Mutating a minibinder against an archaeal ASCH domain protein

The binder covers a patch of strands and neighbouring loops on an ASCH domain-containing protein from Caldiarchaeum subterraneum. Exposed nonpolar side chains lie here among many lysines and arginines.

Target sequence: MEKKWTAKNSGSELDGLIVKQPYANQIINRLKKWEMRTKPPPKEKIGRRIYLLSAGYVLGIIMITGVKGPFNQRELKQYQRFHLGASPRYKYAWVVKVVKKFRRPRKYVHPWGAQVWVRDVKYAR

Starting minibinder, 82 residues: DDDEDAISDAEVLAQYKKVKKQIRELLKNSKQKAKLREIARKMRAIEKKARAGKATFDDKIEFFRLVAMVQMIAHEDAEANQ

In silico complex, binder last:
Amino acid sequence: MEKKWTAKNSGSELDGLIVKQPYANQIINRLKKWEMRTKPPPKEKIGRRIYLLSAGYVLGIIMITGVKGPFNQRELKQYQRFHLGASPRYKYAWVVKVVKKFRRPRKYVHPWGAQVWVRDVKYAR
Amino acid sequence: DDDEDAISDAEVLAQYKKVKKQIRELLKNSKQKAKLREIARKMRAIEKKARAGKATFDDKIEFFRLVAMVQMIAHEDAEANQ
């Protein structure tokens, strides 16, 4: 590996992806392999460890390993078992791999207005 | 406070079978063949560790990062052919 990356060069904390329940629990328990979205993931997030955030808690660490789509309506019906009932407007599947599941989810500081991404997630007390 | 490392040796081995085929197909026409060959070499090294039960957690994280890189190269190659 020619490039060396350290915590100092990559920043101080992992970014986090906000996912609503029950889908976040389905992801962290490996029941749901696709996170459905209207857009592809930002390229800089792919292949990086990110926190999975839901309802004020950090559930664990995931990685986006690929993207599928855009899907049409028929394809969404065919892939029901992967996305577990996503709305037709969600044309892209972010393929997610669970890296680590926290035994006790941890509260995090939710920045005002964050809806999808939280930068440099910080635990709350 | 014991968190669960969620990546098993079996998952690495199963994913390697799929991505190996994908890399072989990509190498036919990719504009990033040297990078794909380097990725394949690194993945094979980790696969051997996993088969021997010696892959560390960091090895398994790196393996899936490499899977993501193959997916990005596949996407870039497909765009170049449009």
């Amino acid at each position: 590996m020619e490039k060396k990356w350290t915590a100092k060069n990559s920043g101080s904390e992992l970014d986090g992806l906000i996912v609503k329940q029950p889908y976040a629990n389905q992801i962290i328990n490996r029941l749901k392999k696709w996170e459905m979205r209207t857009k592809p993931p930002p390229k800089e997030k792919i292949g990086r460890r990110i926190y999975l955030l839901s309802a004020g808690y950090v559930l664990g660490i995931i990685m986006i390993t690929g993207v599928k789509g855009p899907f049409n309506q028929r394809e969404l019906k065919q892939y029901q078992r992967f996305h577990l009932g996503a709305s037709p407007r969600y044309k892209y599947a972010w393929v997610v791999k669970v890296v680590k599941k926290f035994r006790r989810p941890r509260k995090y500081v939710h920045p005002w207005g964050a809806q999808v991404w939280v930068r440099d997630v910080k635990y709350a007390r | 406070d014991d968190d669960e490392d969620a990546i098993s040796d079996a998952e690495v081995l199963a994913q390697y079978k799929k991505v190996k085929k994908q890399i072989r197909e990509l190498l036919k026409n990719s504009k990033q063949k040297a990078k794909l060959r380097e990725i394949a070499r690194k993945m094979r090294a980790i696969e051997k560790k996993a088969r021997a039960g010696k892959a560390t957690f960091d090895d398994k994280i790196e393996f899936f990062r490499l899977v993501a890189m193959v997916q990005m190269i596949a996407h870039e190659d497909a765009e170049a052919n449009q």

The binder's acidic N-terminal loop runs along target residues Lys97 to Arg106, forming backbone hydrogen bonds and salt bridges. Glu11, in the binder's first helix, pairs with target Arg30 and Lys97, while the third helix lies across target Ile46, Met63, Thr65 and Val99.

Every structure and binding outcome here is computed, with no measurement behind it. Each variant is compared with the template, meaning the best design so far. Residues belong to the binder unless identified as the target's.

The Phe64→Trp + His75→Tyr variant is built from the starting design and is predicted to be the stronger binder. Both positions lie in the third helix. Trp64 keeps the old ring's contact with target Lys97 and trades target Thr65 for Met63. Tyr75 rests against target Lys43, whereas histidine has no lasting partner. The larger rings may bury more surface, though neither can be credited alone. This becomes the template.

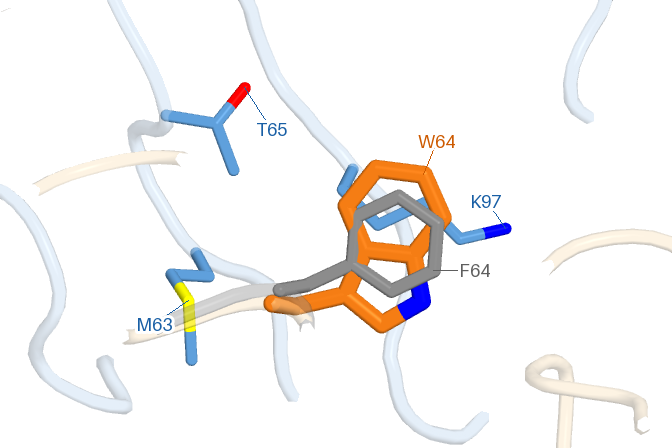
Phe64→Trp beside target Met63, Thr65 and Lys97, with the old side chain gray, the new one orange and target residues blue. In every panel, a dashed line is a polar contact in that particular model; the discussion ignores those that don't recur across predictions.

The Gln71→Glu variant is expected to leave the binder about as able to bind. In the third helix, glutamine touches target Thr65 and Gly66, while the similarly sized glutamate retains just Gly66. A negative charge seems to offer little beside these uncharged residues, and the template stays.

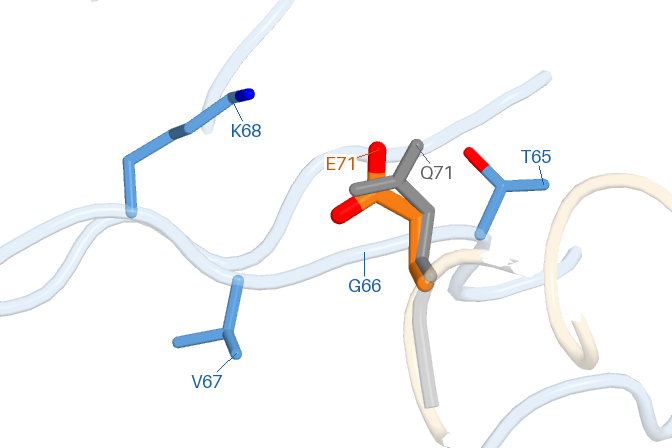
Gln71→Glu beside target Thr65, Gly66, Val67 and Lys68.

Predicted engagement of the target by the Asp3→Glu + Glu11→Lys + Gln71→Met variant falls sharply. The variant cannot be placed reliably and is dropped. In the template, Asp3 hydrogen-bonds to the backbone of target Arg103 and pairs with target Arg106, while Glu11 pairs with target Lys97. Reversing the charge at 11 could cause repulsion, but lengthening residue 3 or removing the amide at 71 may also matter.

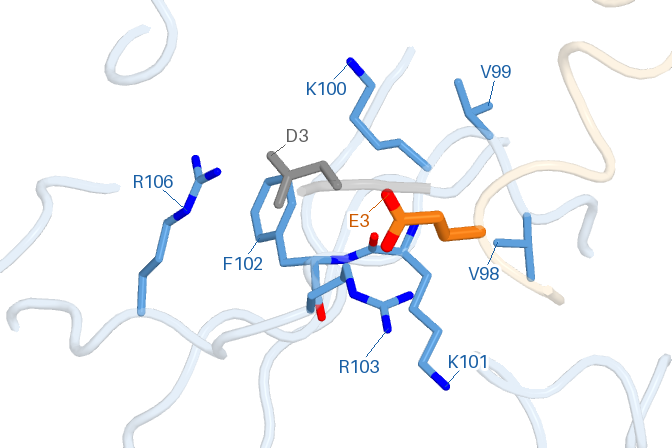
Asp3→Glu, overlaid on the template's pose, near target Lys100, Phe102, Arg103 and Arg106.

Were the binder to take on Ala68→Glu, the predicted result would be a large loss of binding. Alanine's methyl group, on the third helix, sits against target Ile46 and Thr65, and with glutamate no dependable binding mode emerges. The spot probably lacks room for a long, charged side chain. Alanine stays.

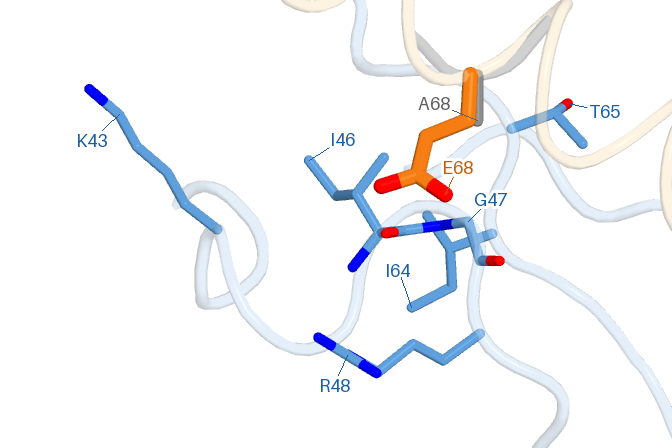
Ala68→Glu, overlaid on the template's pose, near target Ile46, Gly47 and Thr65.

Introduced into the template, Glu79→Lys produces a computed gain in binding. Glutamate, late in the third helix, only grazes target Lys43, and lysine has no regular partner. Elsewhere, Met72 gains contact with target Val67. The contacts at 79 do not explain the gain, but the mutation is carried forward.

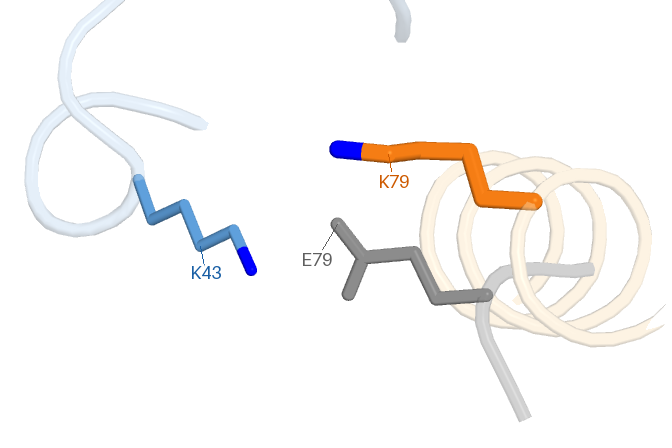
Glu79→Lys shown with target Lys43.

Built from this new template, the Phe57→Tyr + Glu76→Arg variant is predicted to be a far weaker binder. Its placement is uncertain, and it is set aside. At opposite ends of the third helix, Phe57 normally leans on target Val99 and Glu76 forms a salt bridge with target Lys43. Arginine may repel that lysine, and tyrosine's hydroxyl may suit a nonpolar contact poorly.

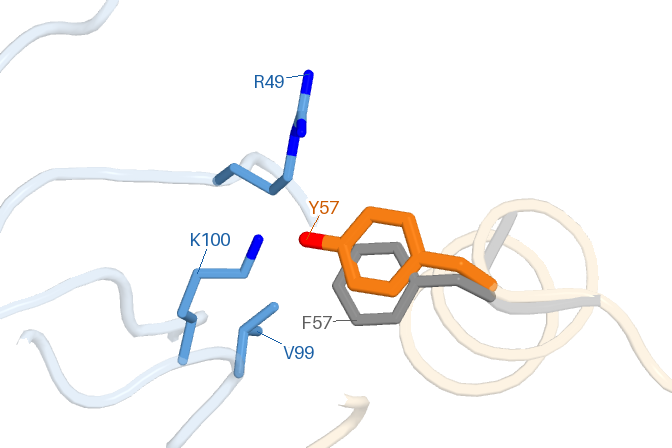
Phe57→Tyr, overlaid on the template's pose, near target Arg49, Val99 and Lys100.

The Gln71→Asn variant is expected to leave the binder better able to bind. Glutamine simply rests against target Thr65, whereas asparagine hydrogen-bonds to that residue's backbone. The shorter side chain plausibly holds its amide at a better distance. Meanwhile, target Arg30 switches its salt bridge from binder Glu4 to Glu11. Asn71 joins the template.

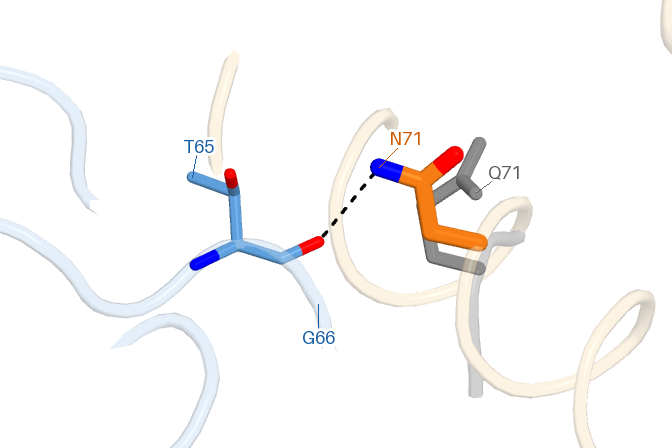
Gln71→Asn beside target Thr65 and Gly66.

Modelled engagement by the Phe57→Leu + Asn71→Arg + Tyr75→Trp variant remains about the same. Leu57 gives up target Val99, and Arg71 hydrogen-bonds to target Thr65 and touches Gly66. Trp75 spreads over target Val67, Lys68, Gly69 and Tyr92 but loses tyrosine's hydrogen bond to the Gly69 backbone. Trp64 also leaves target Met63. Gains and losses may cancel, and the template is retained.

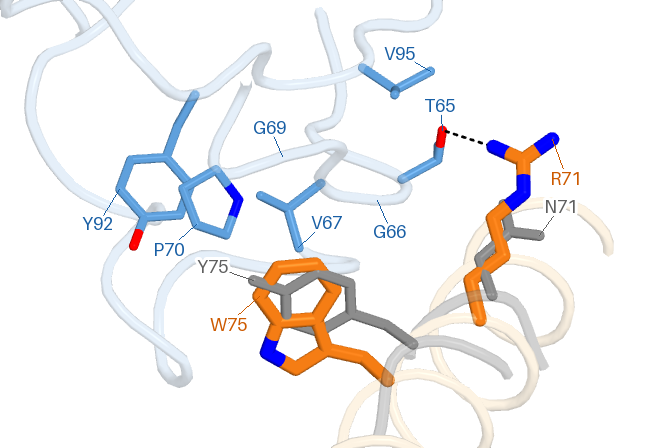
Tyr75→Trp and Asn71→Arg near target Thr65, Val67, Gly69 and Tyr92.

Were the binder to take on Asp5→Val + Ala6→Val + Ile61→Val, predicted binding would improve. In the loop, position 5 stays marginal. Ala6 only skims target Val99, but Val6 nestles among target Arg30, Val98, Val99 and Lys100, and both it and Ile7 gain backbone hydrogen bonds to that Val99. Valine favors an extended backbone, which may help this pairing. On the third helix, Val61 keeps target Arg49 but loses Val99, while target Arg30 returns from binder Glu11 to Glu4. The mutations' effects cannot be separated, and all three are carried forward.

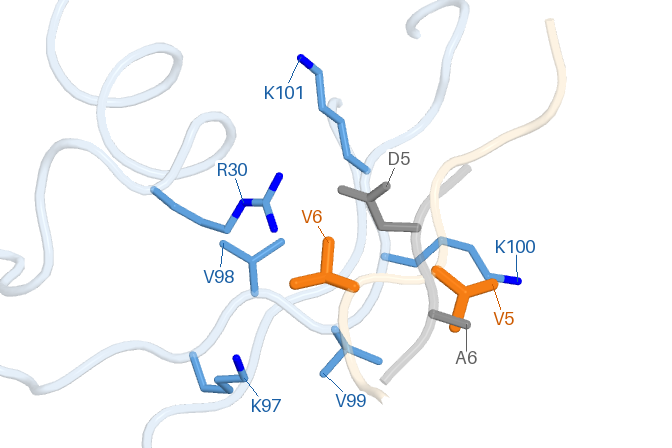
Ala6→Val and Asp5→Val near target Arg30, Val98, Val99 and Lys100.

Introduced into the template, Asp2→Arg + Asp58→Asn produces essentially no change in computed binding. Either residue at loop position 2 merely brushes target Arg103, and position 58 goes from no lasting contact to a faint one with target Trp5. Both appear peripheral, and neither mutation is kept.

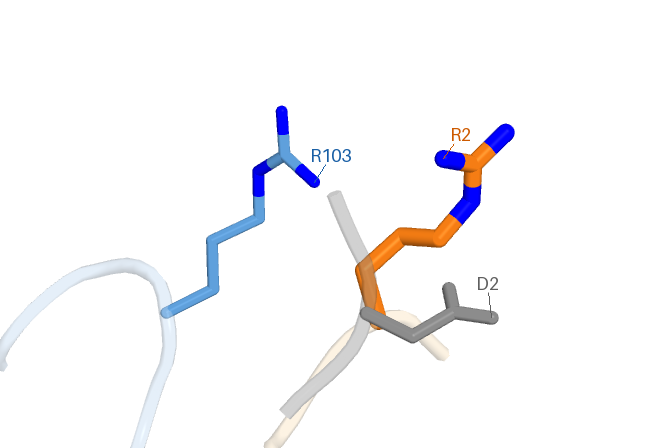
Asp2→Arg shown with target Arg103.

The Ala68→Ser + Tyr75→Trp variant is predicted to be neither clearly stronger nor weaker than the template. Serine, little bigger than alanine, preserves the contact with target Thr65. Trp75 keeps target Val67 and reaches Pro40, but gives up target Lys68 and the hydrogen bond to Gly69. The pair seems tolerated but is not adopted.

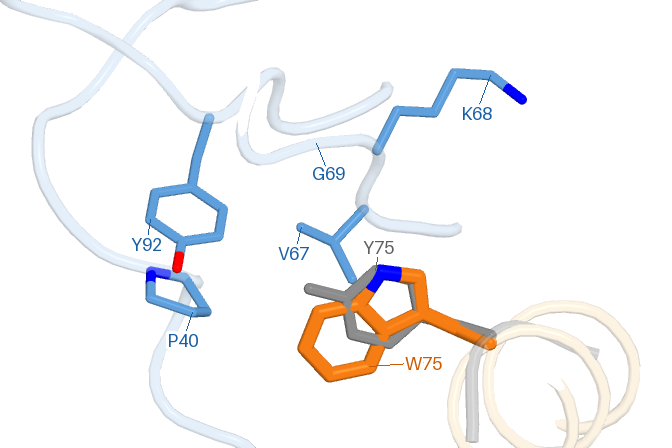
Tyr75→Trp near target Pro40, Val67, Lys68 and Gly69.

The Ala68→Val variant is expected to leave the binder much less able to bind. Valine touches target Ile46, Gly47 and Met63 as well as Thr65, while binder Arg65 loses target Gly47. More contact need not mean a better fit: the branched side chain may wedge the helix away, and it also favors helices less than alanine does. The template keeps Ala68.

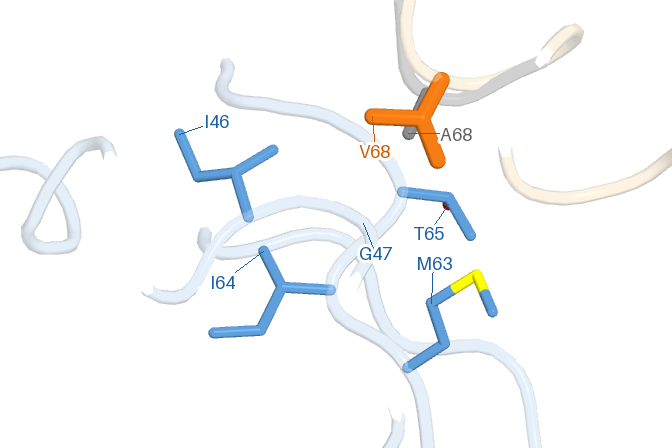
Ala68→Val among target Ile46, Gly47, Met63 and Thr65.

Predicted engagement by the Val5→Ile variant holds roughly steady. Valine skims target Val99 and Lys100, and the longer isoleucine settles against that lysine. Extra nonpolar contact here appears to be worth little, so Val5 remains.

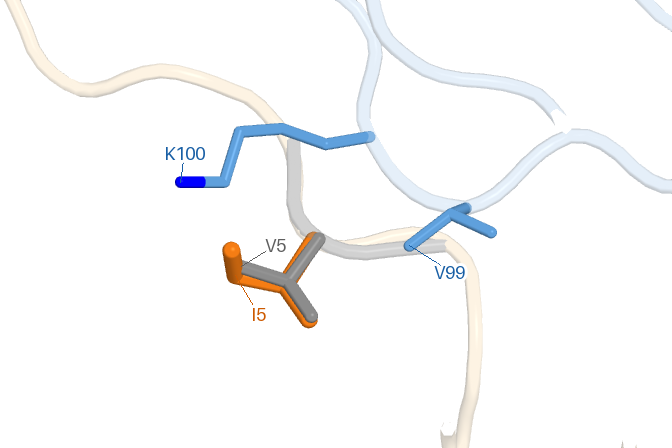
Val5→Ile beside target Val99 and Lys100.

Were the binder to adopt Val5→Leu + Asp58→Glu + Trp64→Leu, the computed result would be a loss of binding. Position 5 stays marginal, and Glu58 gains a salt bridge with target Arg49. Leu64 still meets target Met63 and Lys97, but may cover their long side chains less well than a broad ring does. That cause is not isolated, and the template stands.

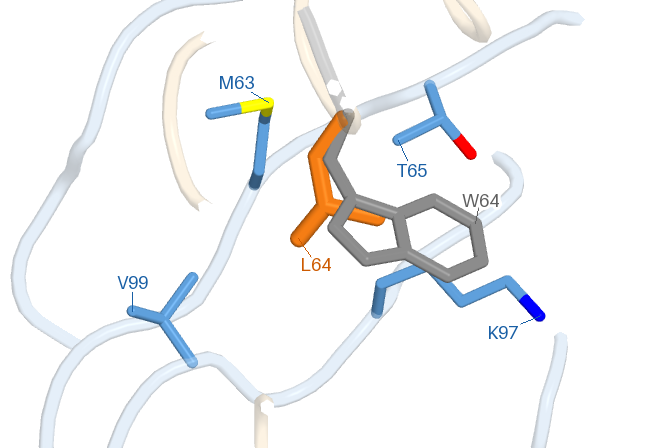
Trp64→Leu near target Met63, Thr65, Lys97 and Val99.

Introduced into the template, Asp1→Glu + Glu4→Pro + Asp58→Glu lowers predicted binding. Position 1 loses its salt bridge with target Arg103. Pro4 touches that arginine but forfeits the salt bridge with target Arg30 and the backbone bond with target Lys101, and Ile7 loses its bond to target Val99. Proline lacks a backbone NH and may disturb the loop's pairing. New salt bridges from Glu58 to target Arg49 and Glu11 to target Arg30 apparently cannot compensate. The variant is discarded.

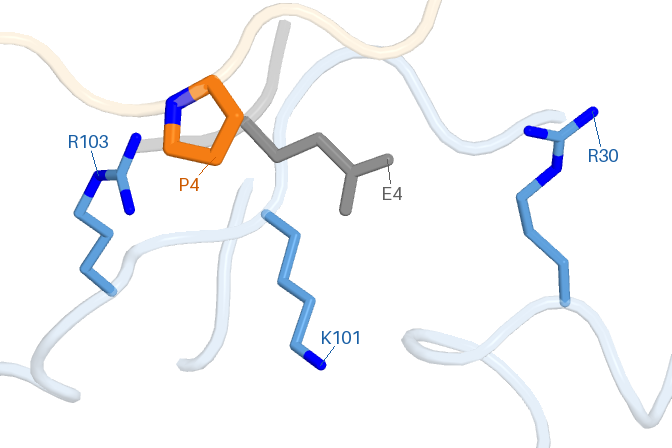
Glu4→Pro near target Arg30, Lys101 and Arg103.

The Val5→Glu + Trp64→Phe variant, built from the same template, is modelled as the weaker binder. Glu5 hardly reaches the target, and Phe64 holds target Lys97 but loses Met63. In the loop, Val6 leaves target Arg30 and Ile7 loses its backbone bond to target Val99. The smaller ring, the loosened loop or both could be responsible. Neither mutation is kept.

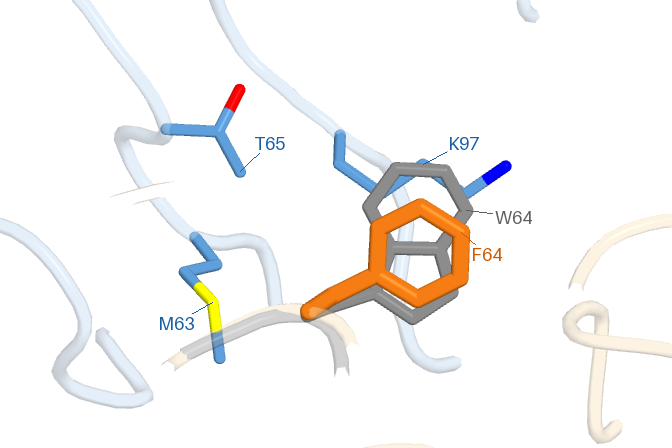
Trp64→Phe beside target Met63, Thr65 and Lys97.

The Glu11→Asp + Ala68→His variant is expected to leave the binder far less able to bind. It yields no trustworthy arrangement on the target and is dropped. A ring crowding target Thr65 would agree with the earlier results at 68, although the shorter acid at 11 might also struggle to reach target Lys97.

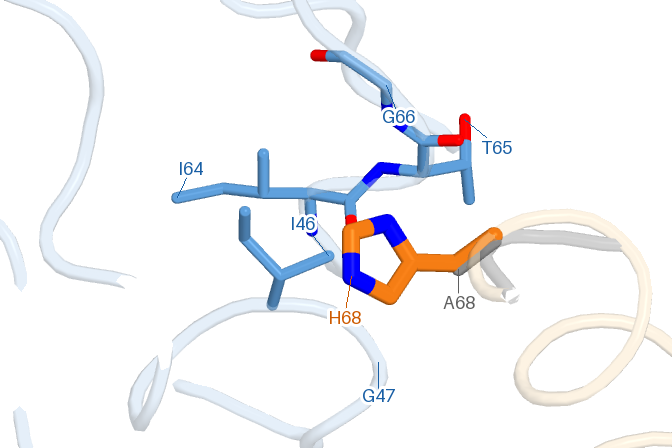
Ala68→His, overlaid on the template's pose, near target Ile46, Gly47 and Thr65.

Computed engagement by the Asp1→Asn + Arg65→Lys variant is about unchanged. Neutral Asn1 loses the salt bridge with target Arg103, suggesting that this terminal pairing is dispensable. In the third helix, lysine lies against target Gly47 as arginine does. The template stays.

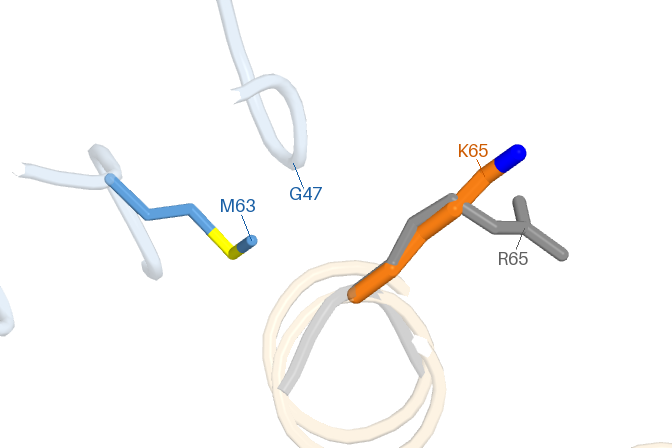
Arg65→Lys beside target Gly47 and Met63.

Introduced into the template, Glu11→Asn + Val61→Gln + Ala68→Gln produces a large predicted loss of binding. No reliable complex emerges, and the variant is not kept. The mutations remove the charge that pairs with target Lys97, replace a nonpolar contact with target Arg49, and add bulk beside target Thr65. Crowding at 68 is again plausible, but any of them could contribute.

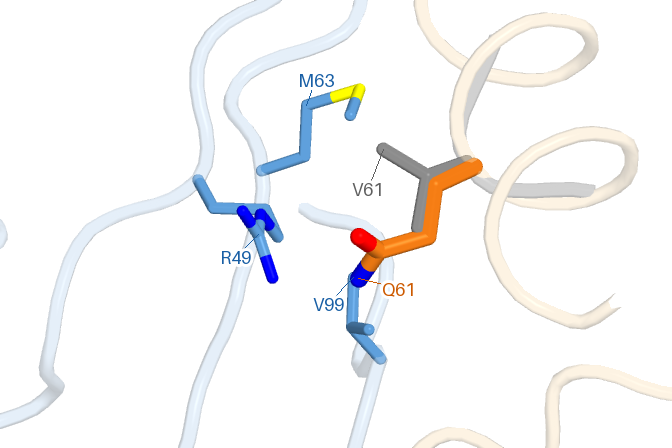
Val61→Gln, overlaid on the template's pose, near target Arg49, Met63 and Val99.

The best design overall carries Asp5→Val + Ala6→Val + Ile61→Val + Phe64→Trp + Gln71→Asn + His75→Tyr + Glu79→Lys. It is predicted to bind far better than the start, and its interface is modelled with confidence.

Final sequence: DDDEVVISDAEVLAQYKKVKKQIRELLKNSKQKAKLREIARKMRAIEKKARAGKATFDDKVEFWRLVAMVNMIAYEDAKANQ

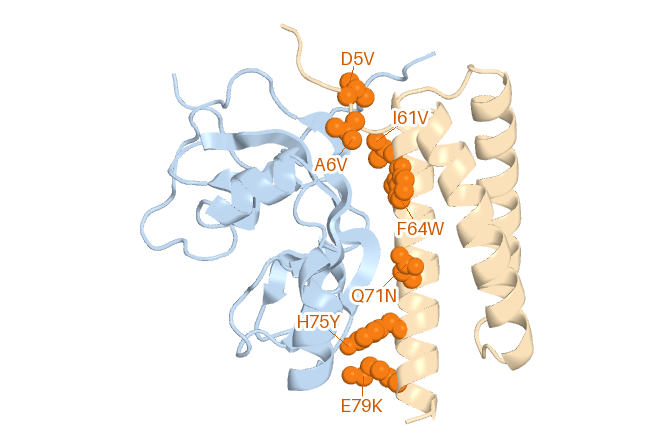
The final complex, with the target pale blue, the binder pale orange and side chains that differ from the start as orange spheres.

Against this target, the predictions favor an extended loop that pairs its backbone with target Val99 and Lys101. The favored loop has nonpolar residues at 6 and 7 and acids at 3 and 4 facing target Arg106 and Arg30. Further acids at binder positions 11 and 76 meet target Lys97 and Lys43.

Along the third helix, the predictions favor nonpolar residues at 57, 61 and 72, tryptophan at 64 across target Met63 and Lys97, and asparagine at 71 and tyrosine at 75 to hydrogen-bond with the target's backbone. Lysine at 79 helps for unclear reasons. Above all, they favor a very small residue at 68, alanine or perhaps serine, and disfavor even valine there. Proline at 4, smaller side chains at 64 and positive charges at 11 or 76 also look best avoided, though that evidence comes from combined mutations.